The target is lecithin:retinol acyltransferase from Anaeroplasma.

Target sequence: MPKWSLREAKMGDIIRVSIGKNMHHYGIYVSDSEVIQYGTGMDIFSKKEDVSIISTTIDDFINGKFLEVREYSVIEKLKKNSVAKTISLARARLGEAKYDILNNNCEHFVNECVFNKHESLEAEKYSENLKWFSVFLYKIWYKFIFNCLNIRGKIVT

Starting minibinder sequence: SRRRRRGRDDEDDEEDRALIELARRALDRARVARSGAEMLQVERTLINVFNKLIDNEELRDLMRDFLQ

Backbone model:
């Protein structure tokens, strides 16, 4: 499980802020004047083509919220990219505008830079929850329609 | 410069309880709904609650209990 701490960010760190219950916005910290991120965390509801990989200040990234910094296990430290490689990968993608909350989000971005992994635990949880909620909506409409047909049938007879 | 601000867990918990109650009331309306317009309003409310809670076990339990 990923670990997070309240320490100050250092060059190459994955950082995050909460943007809702169990949801976070992620970025790569280079300096207080350069935080590279996919969108701004408020872009969940924006058009995909308007969301790109950008650089902002740390203060703009935090935006009055709660900053957390990723901590790594011994195994993760051995597997992760160097700081220089992480920053190079992040900077190379500035301006990319292929944002997708399920398949190419801010968490995918940081994990690609640090671990070469296309992974988002939050996107996986969201996709699972969306599936059961969609099924639930279908079932309550189905129940309503059956109730309407049964009421009409009883009235006729 | 100062870099951290903390959220308020008590306020988040209070908002969650309000959203769950909103969903409960919407489901109560669904039980007695007689028109598609009433159900569209229920659906709109439930979508709003889901988008704000997303991964909430109490919401999932409430919805599961509604279906029996």
């Amino acid at each position: 499980m990923p670990k997070w701490s309240l320490r100050e960010a250092k060059m190459g760190d994955i950082i995050r802020v909460s943007i809702g219950k169990n949801m976070h916005h992620y970025g790569i910290y280079v300096s207080d004047s350069e935080v590279i991120q996919y969108g701004t965390g408020m872009d969940i509801f924006s058009k995909k083509e308007d969301v790109s990989i950008i650089s902002t200040t740390i203060d703009d990234f935090i935006n009055g919220k709660f900053l957390e910094v990723r901590e790594y296990s011994v195994i993760e430290k051995l597997k992760k990219n160097s700081v220089a490689k992480t920053i190079s990968l992040a900077r190379a993608r500035l301006g990319e505008a292929k944002y997708d909350i399920l398949n190419n989000n801010c968490e995918h971005f940081v994990n690609e830079c640090v671990f070469n992994k296309h992974e988002s635990l939050e996107a996986e949880k969201y996709s699972e929850n969306l599936k059961w909620f969609s099924v639930f909506l279908y079932k309550i409409w189905y129940k309503f329609i059956f109730n309407c047909l049964n009421i009409r049938g009883k009235i006729v007879t | 410069s100062r870099r951290r601000r903390r959220g308020r867990d008590d306020e988040d918990d209070e908002e969650d309880r309000a959203l769950i109650e909103l969903a409960r009331r919407a489901l109560d309306r669904a039980r007695v709904a007689r028109s598609g317009a009433e159900m569209l309003q229920v659906e709109r409310t439930l979508i709003n609650v889901f988008n704000k809670l997303i991964d909430n076990e109490e919401l999932r339990d409430l919805m599961r209990d509604f279906l029996q």

All structures here are computed, and every effect on binding is a prediction drawn from them, not a measurement.

## Mutant 1: E43T/L62V

The E43T/L62V mutant shows no predicted gain or loss in binding. In binder helix 2, T43 packs against target L137 and hydrogen-bonds to W141, just as glutamate does. Binder position 62 makes no stable contact with either side chain, and I47 loses target L137. The starting design remains the parent.

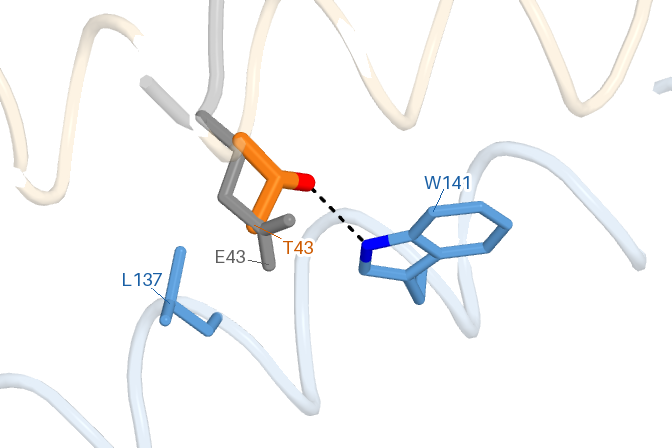
E43T beside target L137 and W141, with the old side chain gray, the new one orange and target residues blue. These views use one predicted model apiece and draw its polar contacts as dashes; a bond that most other predictions lack is treated as absent in the text.

## Mutant 2: I47L/L67I

I47L/L67I is instructive because it leaves predicted binding about the same. L47 keeps target F133 but releases L137, while I67, in helix 3, adds target I140 to F136 and K139. Swapping these isomers seems merely to redistribute hydrophobic packing, and neither substitution is kept.

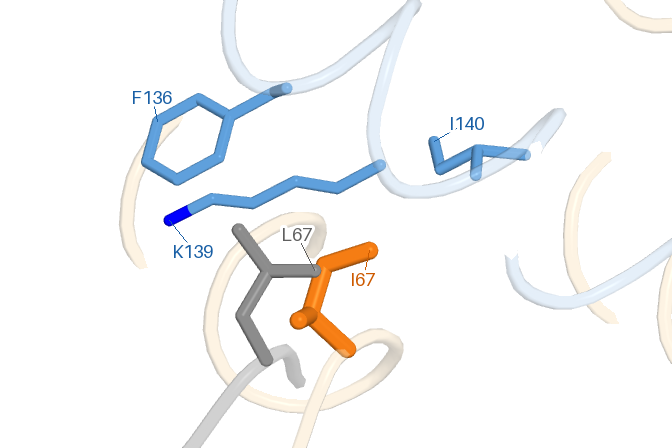
L67I with target F136, K139 and I140.

## Mutant 3: K52E/R60Y

K52E/R60Y is likely a large improvement. In helix 2, E52 packs against target G20, where lysine has no stable partner. In helix 3, Y60 retains arginine's hydrogen bond to target N129 and its packing on W132. The binder shifts, bringing its I47 and F50 against target F45.

Glutamate may suit the neighborhood of the positive target K21, and tyrosine the aromatic W132, but their contributions cannot be separated. This mutant becomes the parent.

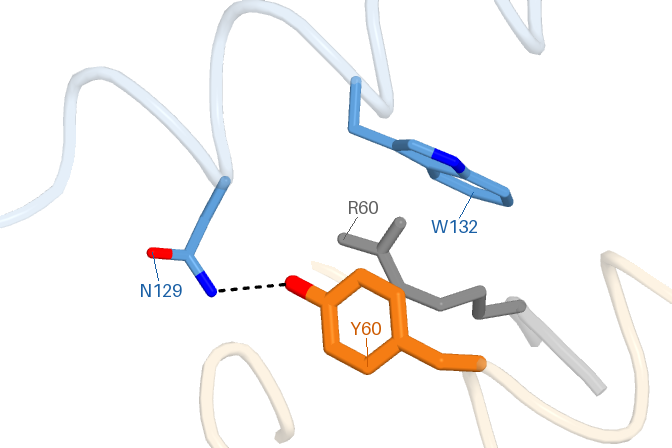
R60Y with target N129 and W132.

## Mutant 4: R34L/N51V

After R34L/N51V, predicted affinity is far lower. In the parent, loop residue R34 only grazes target F144, while N51 packs against target I19 and shares a backbone hydrogen bond with K21. The mutant cannot be placed reliably on the target and is discarded. Beta-branched valine may fit helix 2 poorly, although either substitution could be responsible.

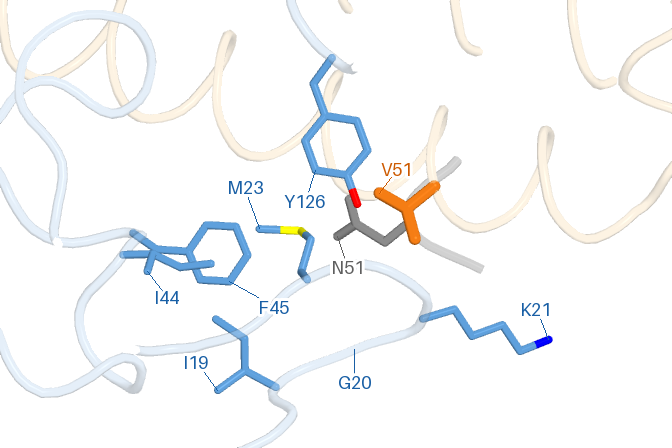
N51V among target I19, G20, K21, M23, I44, F45 and Y126.

## Mutant 5: E43T

If E43T is introduced alone, binding is expected to weaken. Threonine preserves the hydrogen bond to target W141 but packs against L137 instead of the tryptophan. That exchange may be the cost here; the neutral result of mutant 1 suggests a dependence on the rest of the binder. E43 stays.

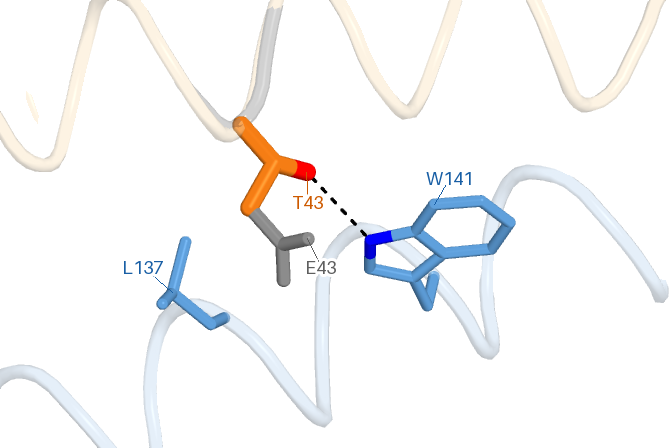
E43T with target L137 and W141, the parent superimposed on the new pose.

## Mutant 6: E43L/N48T

Judged against the parent, the modeled hold of E43L/N48T is much looser. L43 packs against target I140 and W141, but its nonpolar side chain cannot accept tryptophan's hydrogen bond. Binder position 48 remains without a stable partner. The binder also shifts, losing packing on target F45 and G20. The missing bond may contribute, though N48T cannot be excluded. Neither is retained.

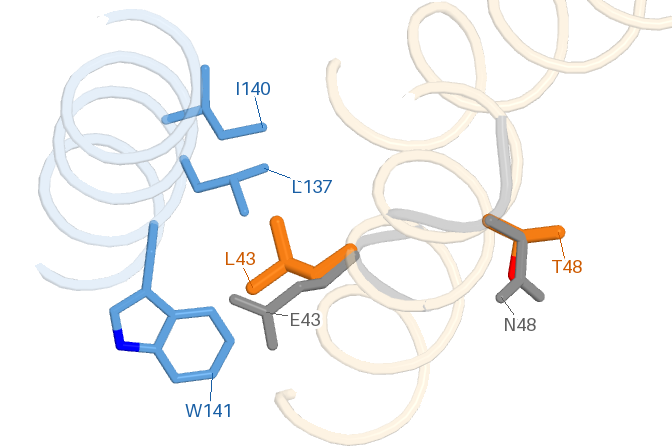
E43L/N48T with target L137, I140 and W141, the parent superimposed on the new pose.

## Mutant 7: G36K/M63K

The G36K/M63K mutant is dropped, with far worse predicted binding. In the parent, G36 lightly touches target W141 and F144, and M63, in helix 3, nestles against target W132, F133 and F136. No dependable binding mode emerges for the mutant. A charge among those aromatic rings is plausibly costly, but G36K may share the blame.

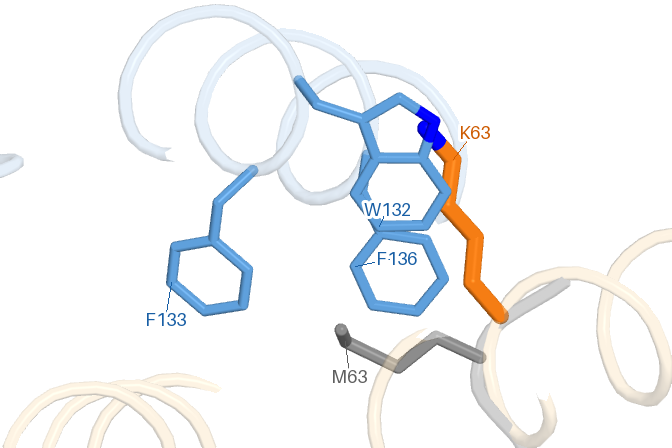
M63K with target W132, F133 and F136, the mutant superimposed on the parent's pose.

## Mutant 8: D12E/V42I

D12E/V42I merits attention because it improves predicted binding. In helix 1, E12 forms a salt bridge with target K21 that aspartate lacks, perhaps because the extra methylene extends its reach. Binder E52 also gains a hydrogen bond to the K21 backbone. Neither V42 nor I42 contacts the target consistently. Both substitutions pass into the new parent.

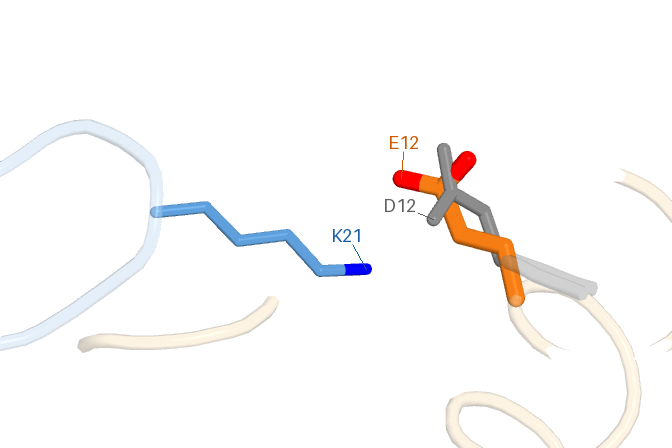
D12E with target K21.

## Mutant 9: G36P

G36P is likely a setback. Proline, early in helix 2, packs against target F144, which glycine only brushes, but binder E52 loses its bond to the target K21 backbone. The rigid ring may alter how the helix sits. G36 is retained.

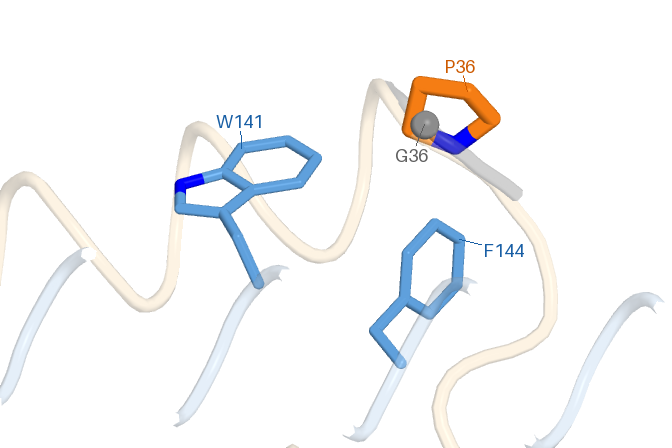
G36P with target W141 and F144.

## Mutant 10: F50M

After F50M, computed affinity is much lower. From helix 2, F50 spans target F45, N129, L130 and F133, whereas methionine reaches only F133. A slender, flexible chain apparently cannot replace the broad ring that bridges the target's loop and helix. The parent keeps F50.

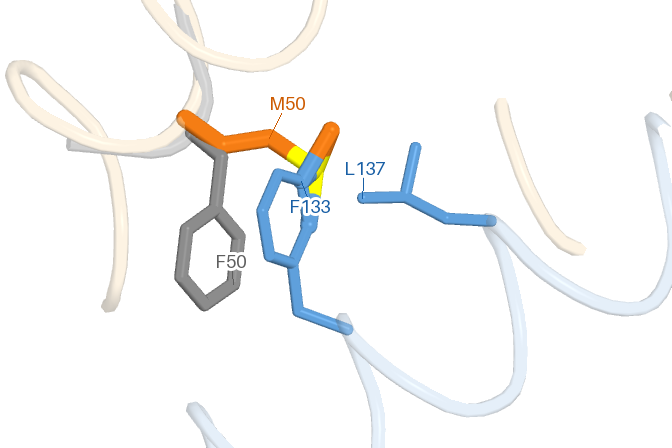
F50M with target F133 and L137, the parent superimposed on the new pose.

## Mutant 11: M39L/L53K

If M39L/L53K is introduced, binding is predicted to weaken sharply. L39 retains methionine's contacts with target I140, W141 and F144, while loop residue K53 loses leucine's glancing contact with target K21. Binder I47 and F50 leave target F45, and E43 trades packing on target W141 for L137. Repulsion between the two lysines is possible, but neither substitution is tested alone. The parent stands.

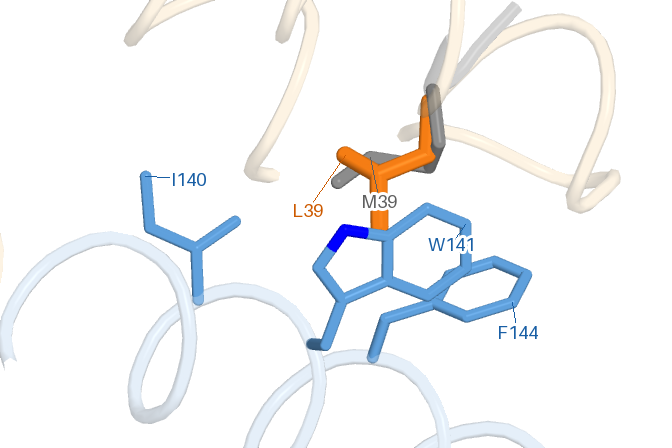
M39L with target I140, W141 and F144, the parent superimposed on the new pose.

## Mutant 12: L27W

Compared with the parent, L27W has a far looser predicted grip. Both side chains reach from helix 1 to target F136, but with tryptophan, binder E52 loses target G20 and K21, and binder R64 loses W132. The bulky indole may disturb the fit more than new packing by binder L46 and L67 can offset. L27 stays.

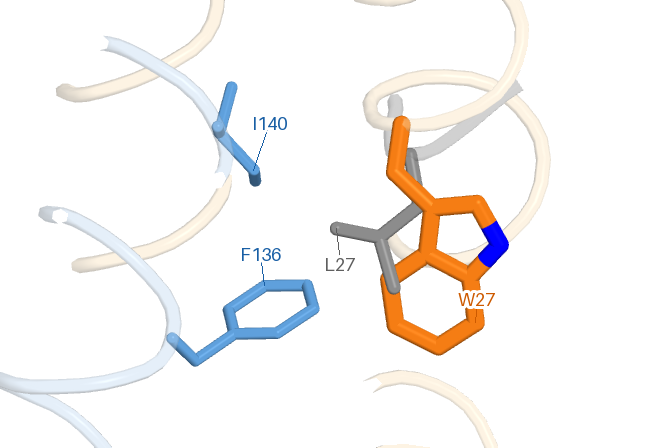
L27W with target F136 and I140, the parent superimposed on the new pose.

## Mutant 13: E12D

The E12D mutant is rejected, as it is predicted to bind worse. The salt bridge to target K21 disappears, along with binder E52's bond to that residue's backbone. Because I42 remains, this reversion isolates position 12 and supports the inference that glutamate's length matters in mutant 8.

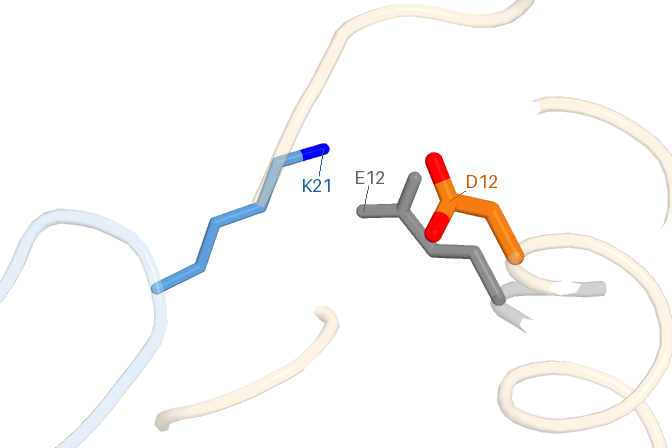
E12D with target K21.

## Mutant 14: L46K

L46K is worth examining because it severely impairs predicted binding. In helix 2, L46 only skims target F133, F136 and I140, yet the mutant has no reliable bound arrangement. Lysine may bury a charge beside this nonpolar surface or disrupt the binder's own packing. The parent is unchanged.

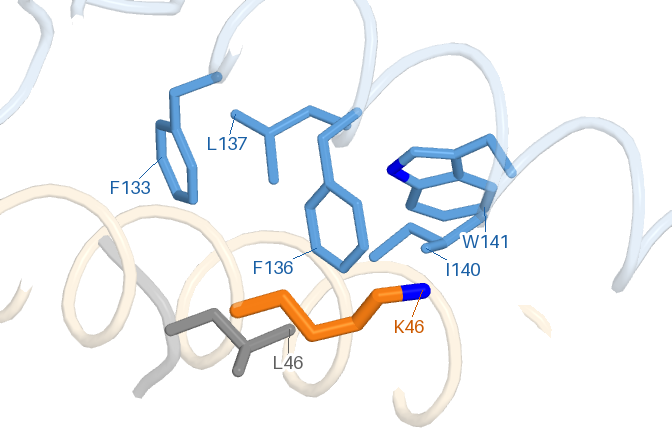
L46K with target F133, F136, L137, I140 and W141, the mutant superimposed on the parent's pose.

## Mutant 15: R31I

R31I is likely a major setback. Arginine and isoleucine at this helix 1 position both scarcely reach target N147, so local contacts do not explain the result. Farther away, binder I47 and F50 lose target F45, and E52 loses target G20, suggesting an indirect effect. R31 is kept.

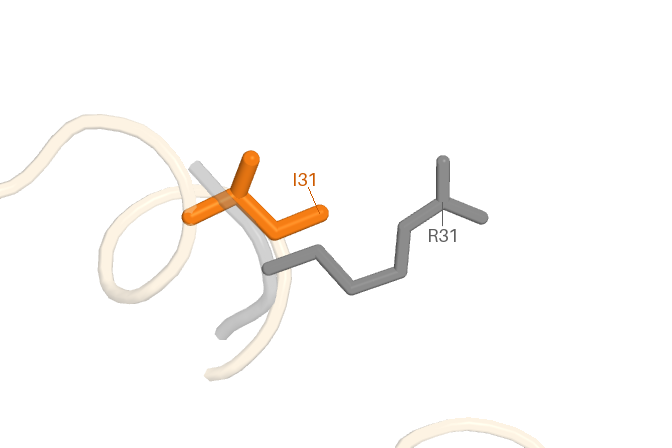
R31I, with no target residue near enough to draw.

## Mutant 16: N51L

After N51L, predicted affinity is higher. In this parent, N51 touches its target neighbors only lightly. L51 packs against target I19, M23 and I44 and makes a backbone-to-backbone hydrogen bond with K21. Leucine appears to fill this hydrophobic site well enough to outweigh losing binder D16's salt bridge and E52's hydrogen bond to K21. The substitution is carried forward.

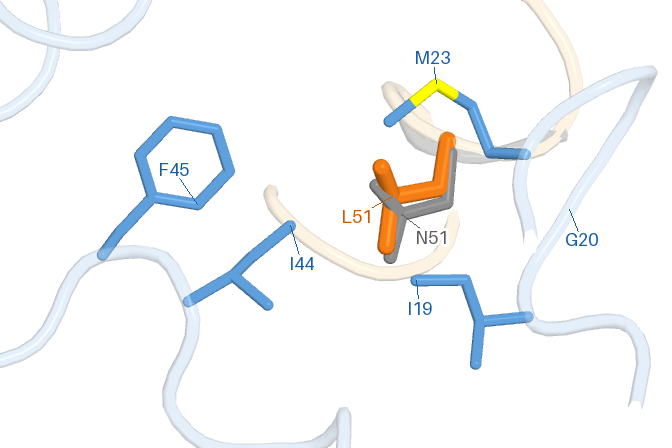
N51L with target I19, G20, M23, I44 and F45.

## The final design

The best design is mutant 16, which carries D12E/V42I/N51L/K52E/R60Y. Its interface is modeled with confidence, and it is predicted to bind far better than the start.

Final sequence: SRRRRRGRDDEEDEEDRALIELARRALDRARVARSGAEMLQIERTLINVFLELIDNEELYDLMRDFLQ

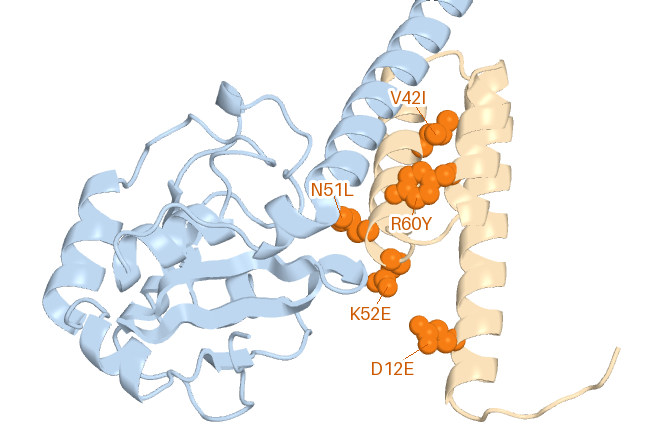
The final complex, with the target pale blue, the binder pale orange and side chains that differ from the start as orange spheres.

The predictions favor a binder that covers the target's aromatic-rich helix, from Y126 to F144, with nonpolar side chains. Binder L27, M39, L40, I47, F50, I54, M63, F66 and L67 supply this surface. Position 50 favors an aromatic ring, which joins I47 in reaching target F45, and position 51 favors leucine against target I19, M23 and I44.

The preferred polar partners are glutamate at binder position 12, long enough to reach target K21, and glutamate at 43, which both bonds to and packs against target W141. Binder E52 and Y60 are favored as a pair, meeting target G20 and N129/W132, respectively.

The models argue against extra bulk at binder position 27, isoleucine at 31, proline at 36, lysine at 46 and methionine at 50. Valine at 51 and lysine at 36, 53 or 63 are also suspect, although they appear only in double mutants. Even a residue that scarcely meets the target, such as binder R31 or L46, should not be assumed free to change.